# A nanobody against the E9imm peptide

Target, the E9imm peptide from Actinomycetes: MGAVEMTRAEAVALVQRIMEADYASDDEVDGWLDRLDRALACPSGYVSDLIFWPPERELSADEVVGQALAYRPIAL

Starting nanobody: EVQLVESGGGLVQAGGSLRLSCAASGSFSRIYVMGWYRQAPGKQRVVVASINDYGTARYSNSVKGRFTISRDNAKNTVYLQMNSLKPEDTAVYYCWLRTLSLKEYWGQGTQVTVSS

The site centres on the target's aromatic Phe52 and Trp53, bordered by its acidic Asp26, Asp30, Asp49 and Glu58. All three nanobody CDR loops reach it. Numbering is sequential along each chain, and residues not marked as the target's are the binder's. Both the structures and the binding effects are computed rather than measured, and could be mistaken.

Each mutant is made from the current lead, the best design up to that point.

## CDR3 and the surface around target Phe52

Ser50 hydrogen-bonds to target Trp53, and Leu102 lies against target Met19, Ile51 and Phe52. Is Ser50Gln/Leu102Gly worth synthesizing for tighter binding?

No, it is predicted to bind far worse. Gln50 keeps the hydrogen bond, but Gly102 makes no lasting contact and Leu100 leaves target Asp26. Lost hydrophobic contact is a likely cause, though neither replacement is tested alone.

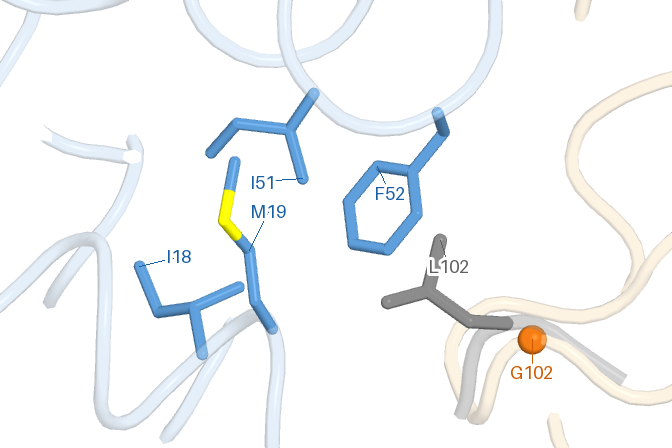
Leu102Gly beside target Met19, Ile51 and Phe52, with the old side chain gray, the new residue orange and target residues blue. The close-ups each come from a single predicted structure, whose polar contacts are dashed; a bond that most other predictions lack is treated as absent in the text.

After Leu102Met, which replaces that same leucine on the hydrophobic patch, how well does the nanobody bind?

Better than before, by prediction, and this mutant becomes the current lead. Met102 touches target Met19 and Phe52 but not Ile51. The contacts do not explain the gain; perhaps the flexible, unbranched chain fits more comfortably.

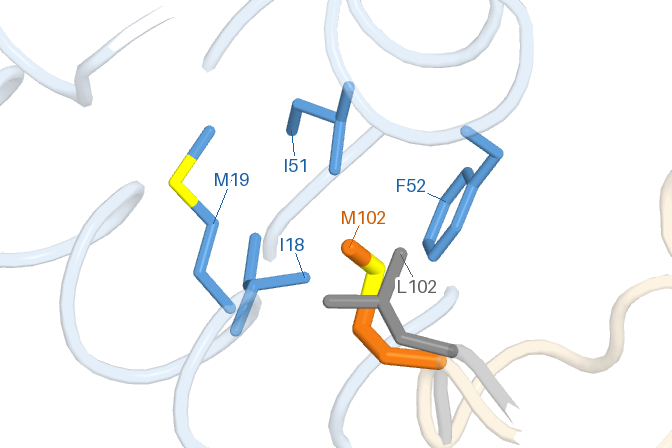
Leu102Met beside target Met19, Ile51 and Phe52.

Tyr32 hydrogen-bonds to target Gly45 and Asp49 and touches target Ser48 and Phe52. Leu100 meets target Asp26 and Phe52, its backbone bonding to target Tyr23. If you order Tyr32Lys/Leu100Ile, should you expect better or worse binding?

Better; predicted binding improves, and both replacements carry forward. Lys32 hydrogen-bonds to target Ser48, and Ile100 reaches target Val29, though this model lacks its backbone bond. Both touch target Phe52, now joined by Val33. Lysine may suit the acidic surroundings and isoleucine the nonpolar surface, but their contributions cannot be separated.

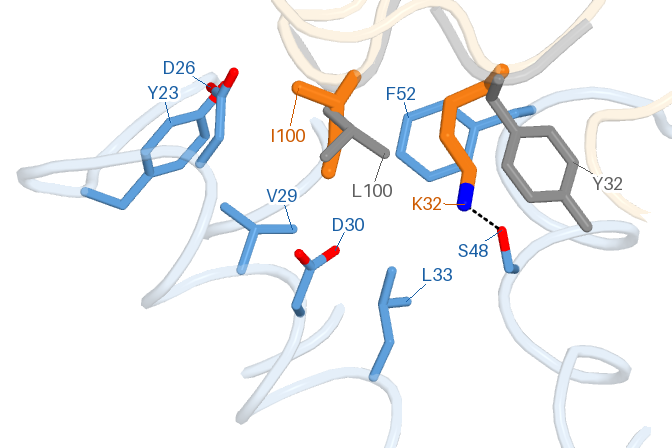
Tyr32Lys/Leu100Ile with target Asp26, Val29, Ser48 and Phe52.

## Target Trp53 and the edges of the site

Arg58 hydrogen-bonds to the target's Trp53 backbone and rests against its Trp53 and Pro55. Ile100 touches target Asp26, Val29 and Phe52. Is Arg58Asp/Ile100Val worth making?

No, predicted binding is far worse, and the complex cannot be modelled reliably. An acid facing an acidic target could be responsible, as could the shorter side chain at position 100.

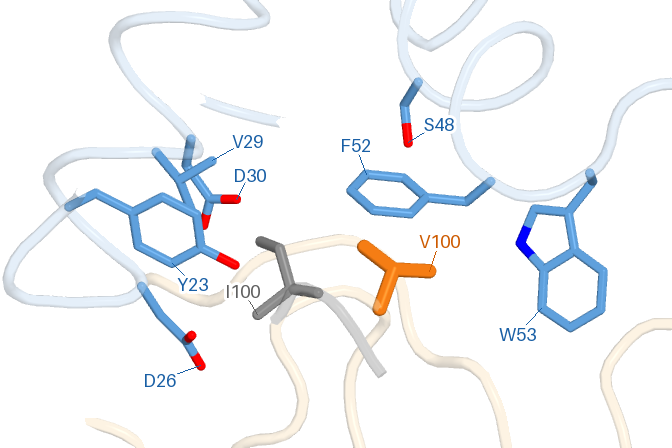
Ile100Val with target Asp26, Val29 and Phe52.

Ser101 bonds through its backbone to target Tyr23. How well does the nanobody bind after Ser101Asn?

About as well as before, in the prediction, so the current lead stays. Asn101 only grazes target Ala21 and Tyr23, suggesting that the backbone bond is dispensable.

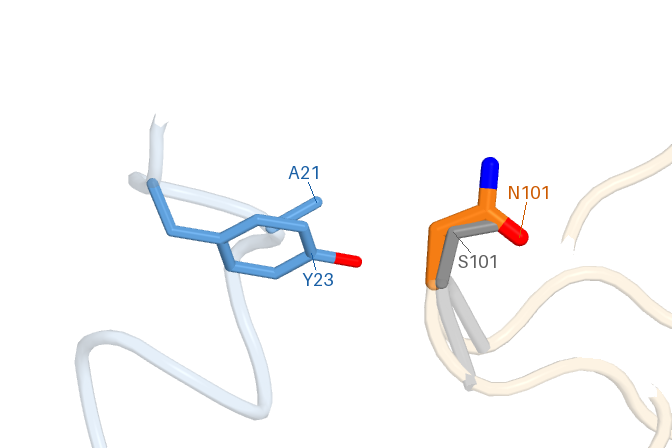
Ser101Asn beside target Ala21 and Tyr23.

Tyr54 lies over target Ser44 and Gly45, hydrogen-bonding to the glycine's backbone. Does Tyr54Asn bind better or worse than the current lead?

Neither; computed binding is about the same, and tyrosine stays. Asn54 has no stable contact with the target, so the ring apparently adds little.

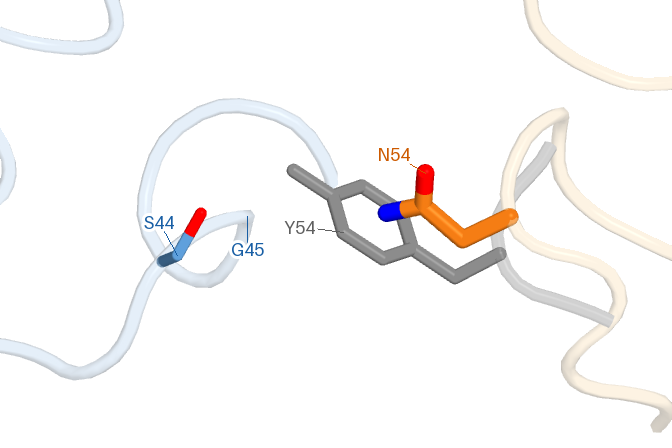
Tyr54Asn beside target Ser44 and Gly45.

Ser29 just brushes target Asp26, while Arg58 holds target Trp53 and Pro55. Is Ser29Gly/Arg58Asn worth synthesizing?

No, it is expected to bind worse. Gly29 remains marginal. Asn58 still touches target Trp53 but loses the hydrogen bond and the proline contact, and Ile100 leaves target Phe52. Asparagine may be too short, although glycine could also loosen CDR1.

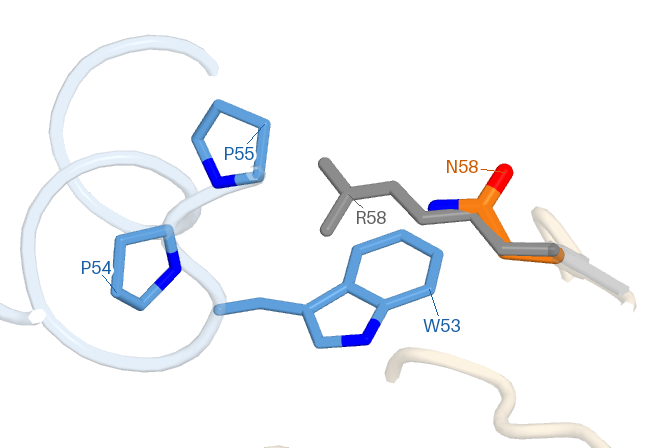
Arg58Asn with target Trp53, Pro54 and Pro55.

After Ser101Val, at the serine whose backbone bonds to target Tyr23, how well does the nanobody bind?

Far less well, by prediction. Val101 leans on target Tyr23 without the hydrogen bond. Asparagine loses that bond harmlessly, so the likelier problem is valine's branched, nonpolar shape in this loop.

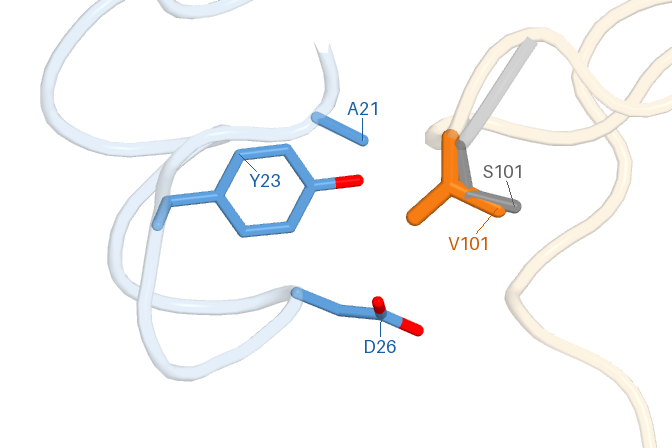
Ser101Val with target Ala21, Tyr23 and Asp26.

Tyr54 covers target Ser44 and Gly45, and Arg58 spans target Trp53 and Pro55. You are considering ordering Tyr54Glu/Arg58Leu: does it bind better or worse?

Worse; predicted binding drops sharply, and no dependable bound arrangement emerges. The pair adds negative charge and removes arginine's hydrogen-bonding group, and either could matter.

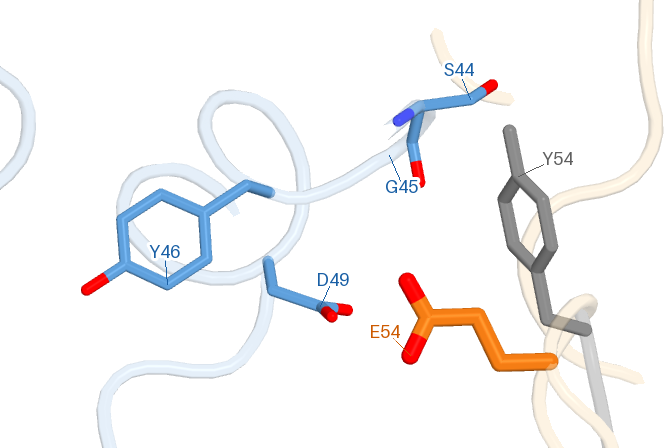
Tyr54Glu with target Ser44, Gly45 and Asp49.

Arg30 forms a salt bridge with target Asp30 and a backbone bond to target Asp26, while Tyr54 meets target Ser44 and Gly45. Is Arg30Asn/Tyr54Glu worth making for tighter binding?

Probably not; computed binding looks unchanged, and the current lead stays. Asn30 loses the salt bridge but keeps the backbone bond and rests against target Asp26. Glu54 hardly reaches the target. Its tolerance here suggests that Arg58Leu is the main liability in the preceding mutant.

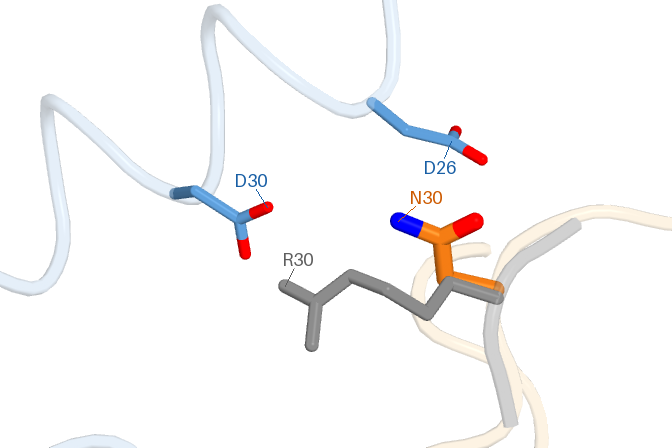
Arg30Asn beside target Asp26 and Asp30.

Arg58 hydrogen-bonds to target Trp53, and Ser101 to target Tyr23. How well does the nanobody bind after Arg58Thr/Ser101Arg?

It is predicted to bind far less well, with a placement too uncertain to read contacts from. This fits a need for Arg58, although a bulky Arg101 may also interfere.

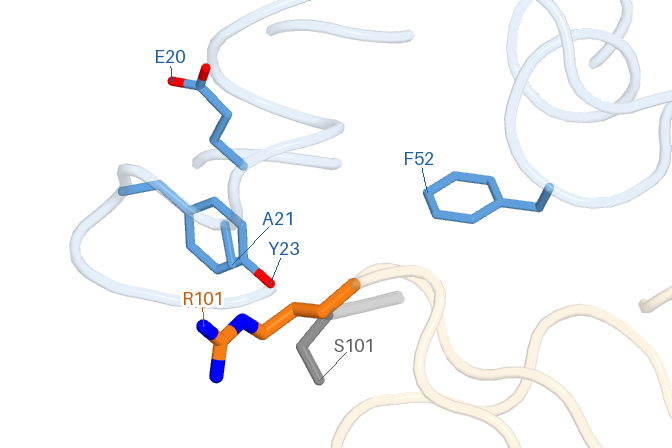
Ser101Arg, with the mutant laid onto the earlier design's pose, near target Glu20, Ala21, Tyr23 and Phe52.

Tyr54 lies against target Ser44 and Gly45, and Ser101 bonds to target Tyr23. Would Tyr54Arg/Ser101Asn bind better or worse than the current lead?

Better; predicted binding improves, and both replacements carry forward. Arg54 touches target Gly45 and forms a salt bridge with target Asp49, while Asn101 skims target Ala21 and Tyr23. Since Ser101Asn alone is neutral, arginine's reach to the acid probably supplies the gain.

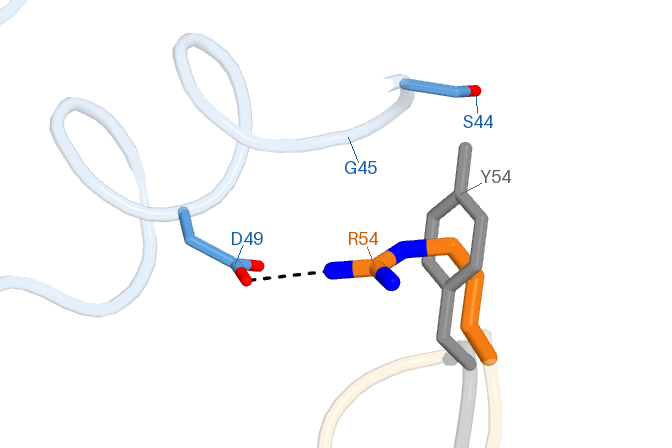
Tyr54Arg with target Ser44, Gly45 and Asp49.

## CDR2 and the target's acidic residues

Asn52 hydrogen-bonds to target Asp49 and touches target Trp53, and Arg54 pairs with the same aspartate. Is Asn52Leu/Arg54Asn worth synthesizing?

No, it is predicted to bind far worse. Leu52 scarcely meets target Asp49, and Asn54 loses contact. Arg58 gains a salt bridge to that aspartate but leaves target Pro55, while Thr56 and Ile100 lose their contacts with target Trp53 and Phe52, respectively. Removing both polar partners of the aspartate seems to unsettle the wider interface.

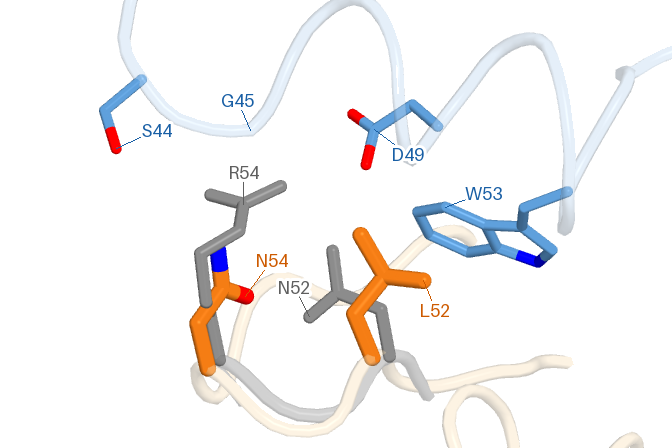
Asn52Leu/Arg54Asn with target Gly45, Asp49 and Trp53.

Ser50 hydrogen-bonds to target Trp53, which Ala57 only brushes. How well does the nanobody bind after Ser50Pro/Ala57Tyr?

Far less well, according to the prediction. Pro50 touches target Trp53 and Pro54 without the hydrogen bond, and Tyr57 remains peripheral. Met102 gains target Ile51, but Arg30 loses its bonds to target Asp26 and Asp27, and Ile100 leaves target Phe52. Proline may distort the strand, though tyrosine could share the blame.

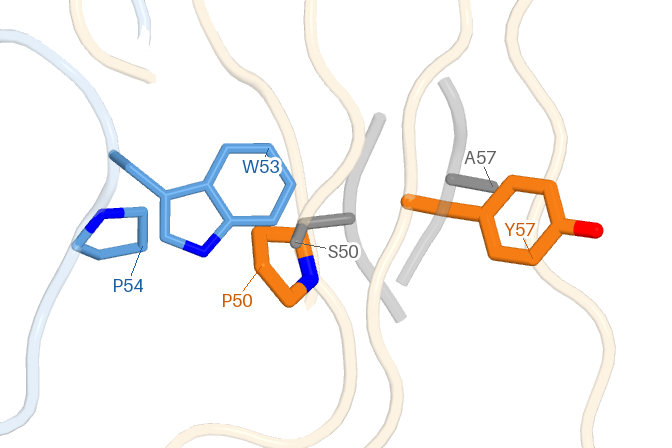
Ser50Pro/Ala57Tyr beside target Trp53 and Pro54.

Ser29 grazes target Asp26. Ile100 touches target Asp26, Val29 and Phe52, its backbone now bonding to target Tyr23. If you order Ser29Asn/Ile100Lys, should you expect better or worse binding?

Worse; computed binding drops. Asn29 gains a hydrogen bond to target Asp26 and Lys100 a salt bridge with target Asp30, but the lysine misses target Phe52. The new polar contacts apparently fail to repay the lost hydrophobic one.

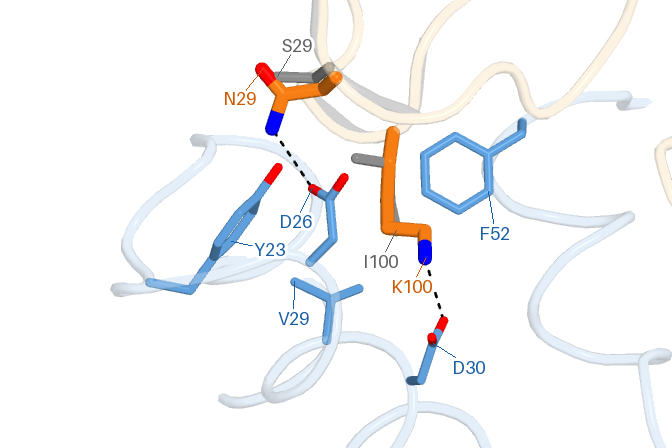
Ser29Asn/Ile100Lys with target Asp26, Val29, Asp30 and Phe52.

Asn52 bridges target Asp49 and Trp53. Is Asn52Glu worth making for tighter binding?

No, predicted binding is far worse. The nanobody sits differently, and Glu52 finds no consistent partner. A likely reason is that a hydrogen-bond donor has become an acid, which target Asp49 would repel.

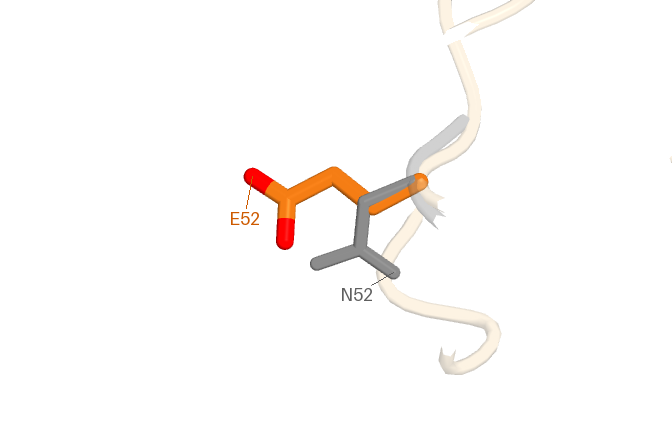
Asn52Glu, with the old binder laid onto the new pose and no target residue close enough to draw.

Ser29 lies at the fringe of target Asp26, and Asn52 bonds to target Asp49. How well does the nanobody bind after Ser29Leu/Asn52Ser?

It is expected to bind far less well. Leu29 only skims target Tyr23 and Asp26. Ser52 keeps target Trp53 but loses the hydrogen bond, and Arg30 loses its bonds to target Asp26 and Asp27. Serine may be too short, while leucine may disturb CDR1.

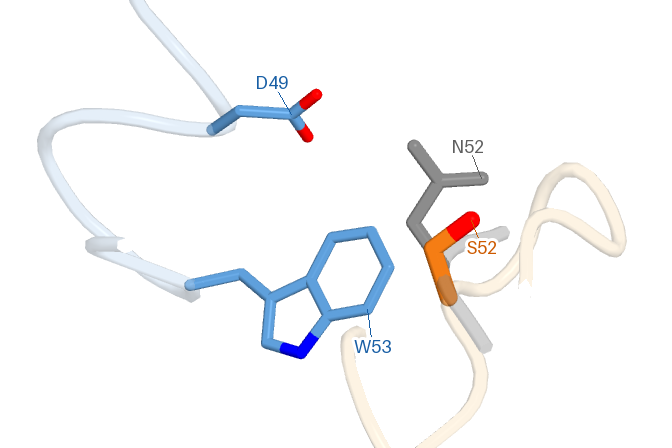
Asn52Ser beside target Asp49 and Trp53.

## The whole interface

The best design carries Tyr32Lys/Tyr54Arg/Leu100Ile/Ser101Asn/Leu102Met. It is predicted to bind far better than the starting nanobody, with a confidently modelled interface.

Its sequence: EVQLVESGGGLVQAGGSLRLSCAASGSFSRIKVMGWYRQAPGKQRVVVASINDRGTARYSNSVKGRFTISRDNAKNTVYLQMNSLKPEDTAVYYCWLRTINMKEYWGQGTQVTVSS

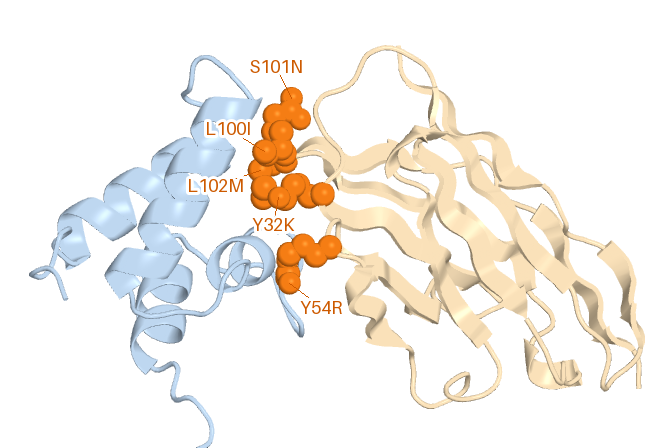
The final complex, with the target pale blue, the binder pale orange and side chains that differ from the start as orange spheres.

The predictions favor hydrophobic cover around target Phe52, with isoleucine at binder position 100 and methionine at 102. Lys32, introduced together with Ile100, touches the same ring and bonds to target Ser48. Val33 and Arg98 also meet that ring, and Arg98 pairs with target Glu58, but neither is varied.

Around target Trp53 and Asp49, they favor well-placed polar groups: Ser50 bonding to the tryptophan, Arg58 to its backbone, and Asn52 and Arg54 to the aspartate. Every mutant that replaces Asn52 or Arg58 is predicted to bind worse, although most carry a second replacement. Positions 30 and 54 appear more forgiving, and 101 accepts serine or asparagine.

The clearest things to avoid are glutamate at 52 and valine at 101. Paired replacements also argue against glycine at 102, proline at 50 and lysine at 100. On this acidic target, the predictions favor added positive charge where it meets a partner without giving up contact with the aromatic centre.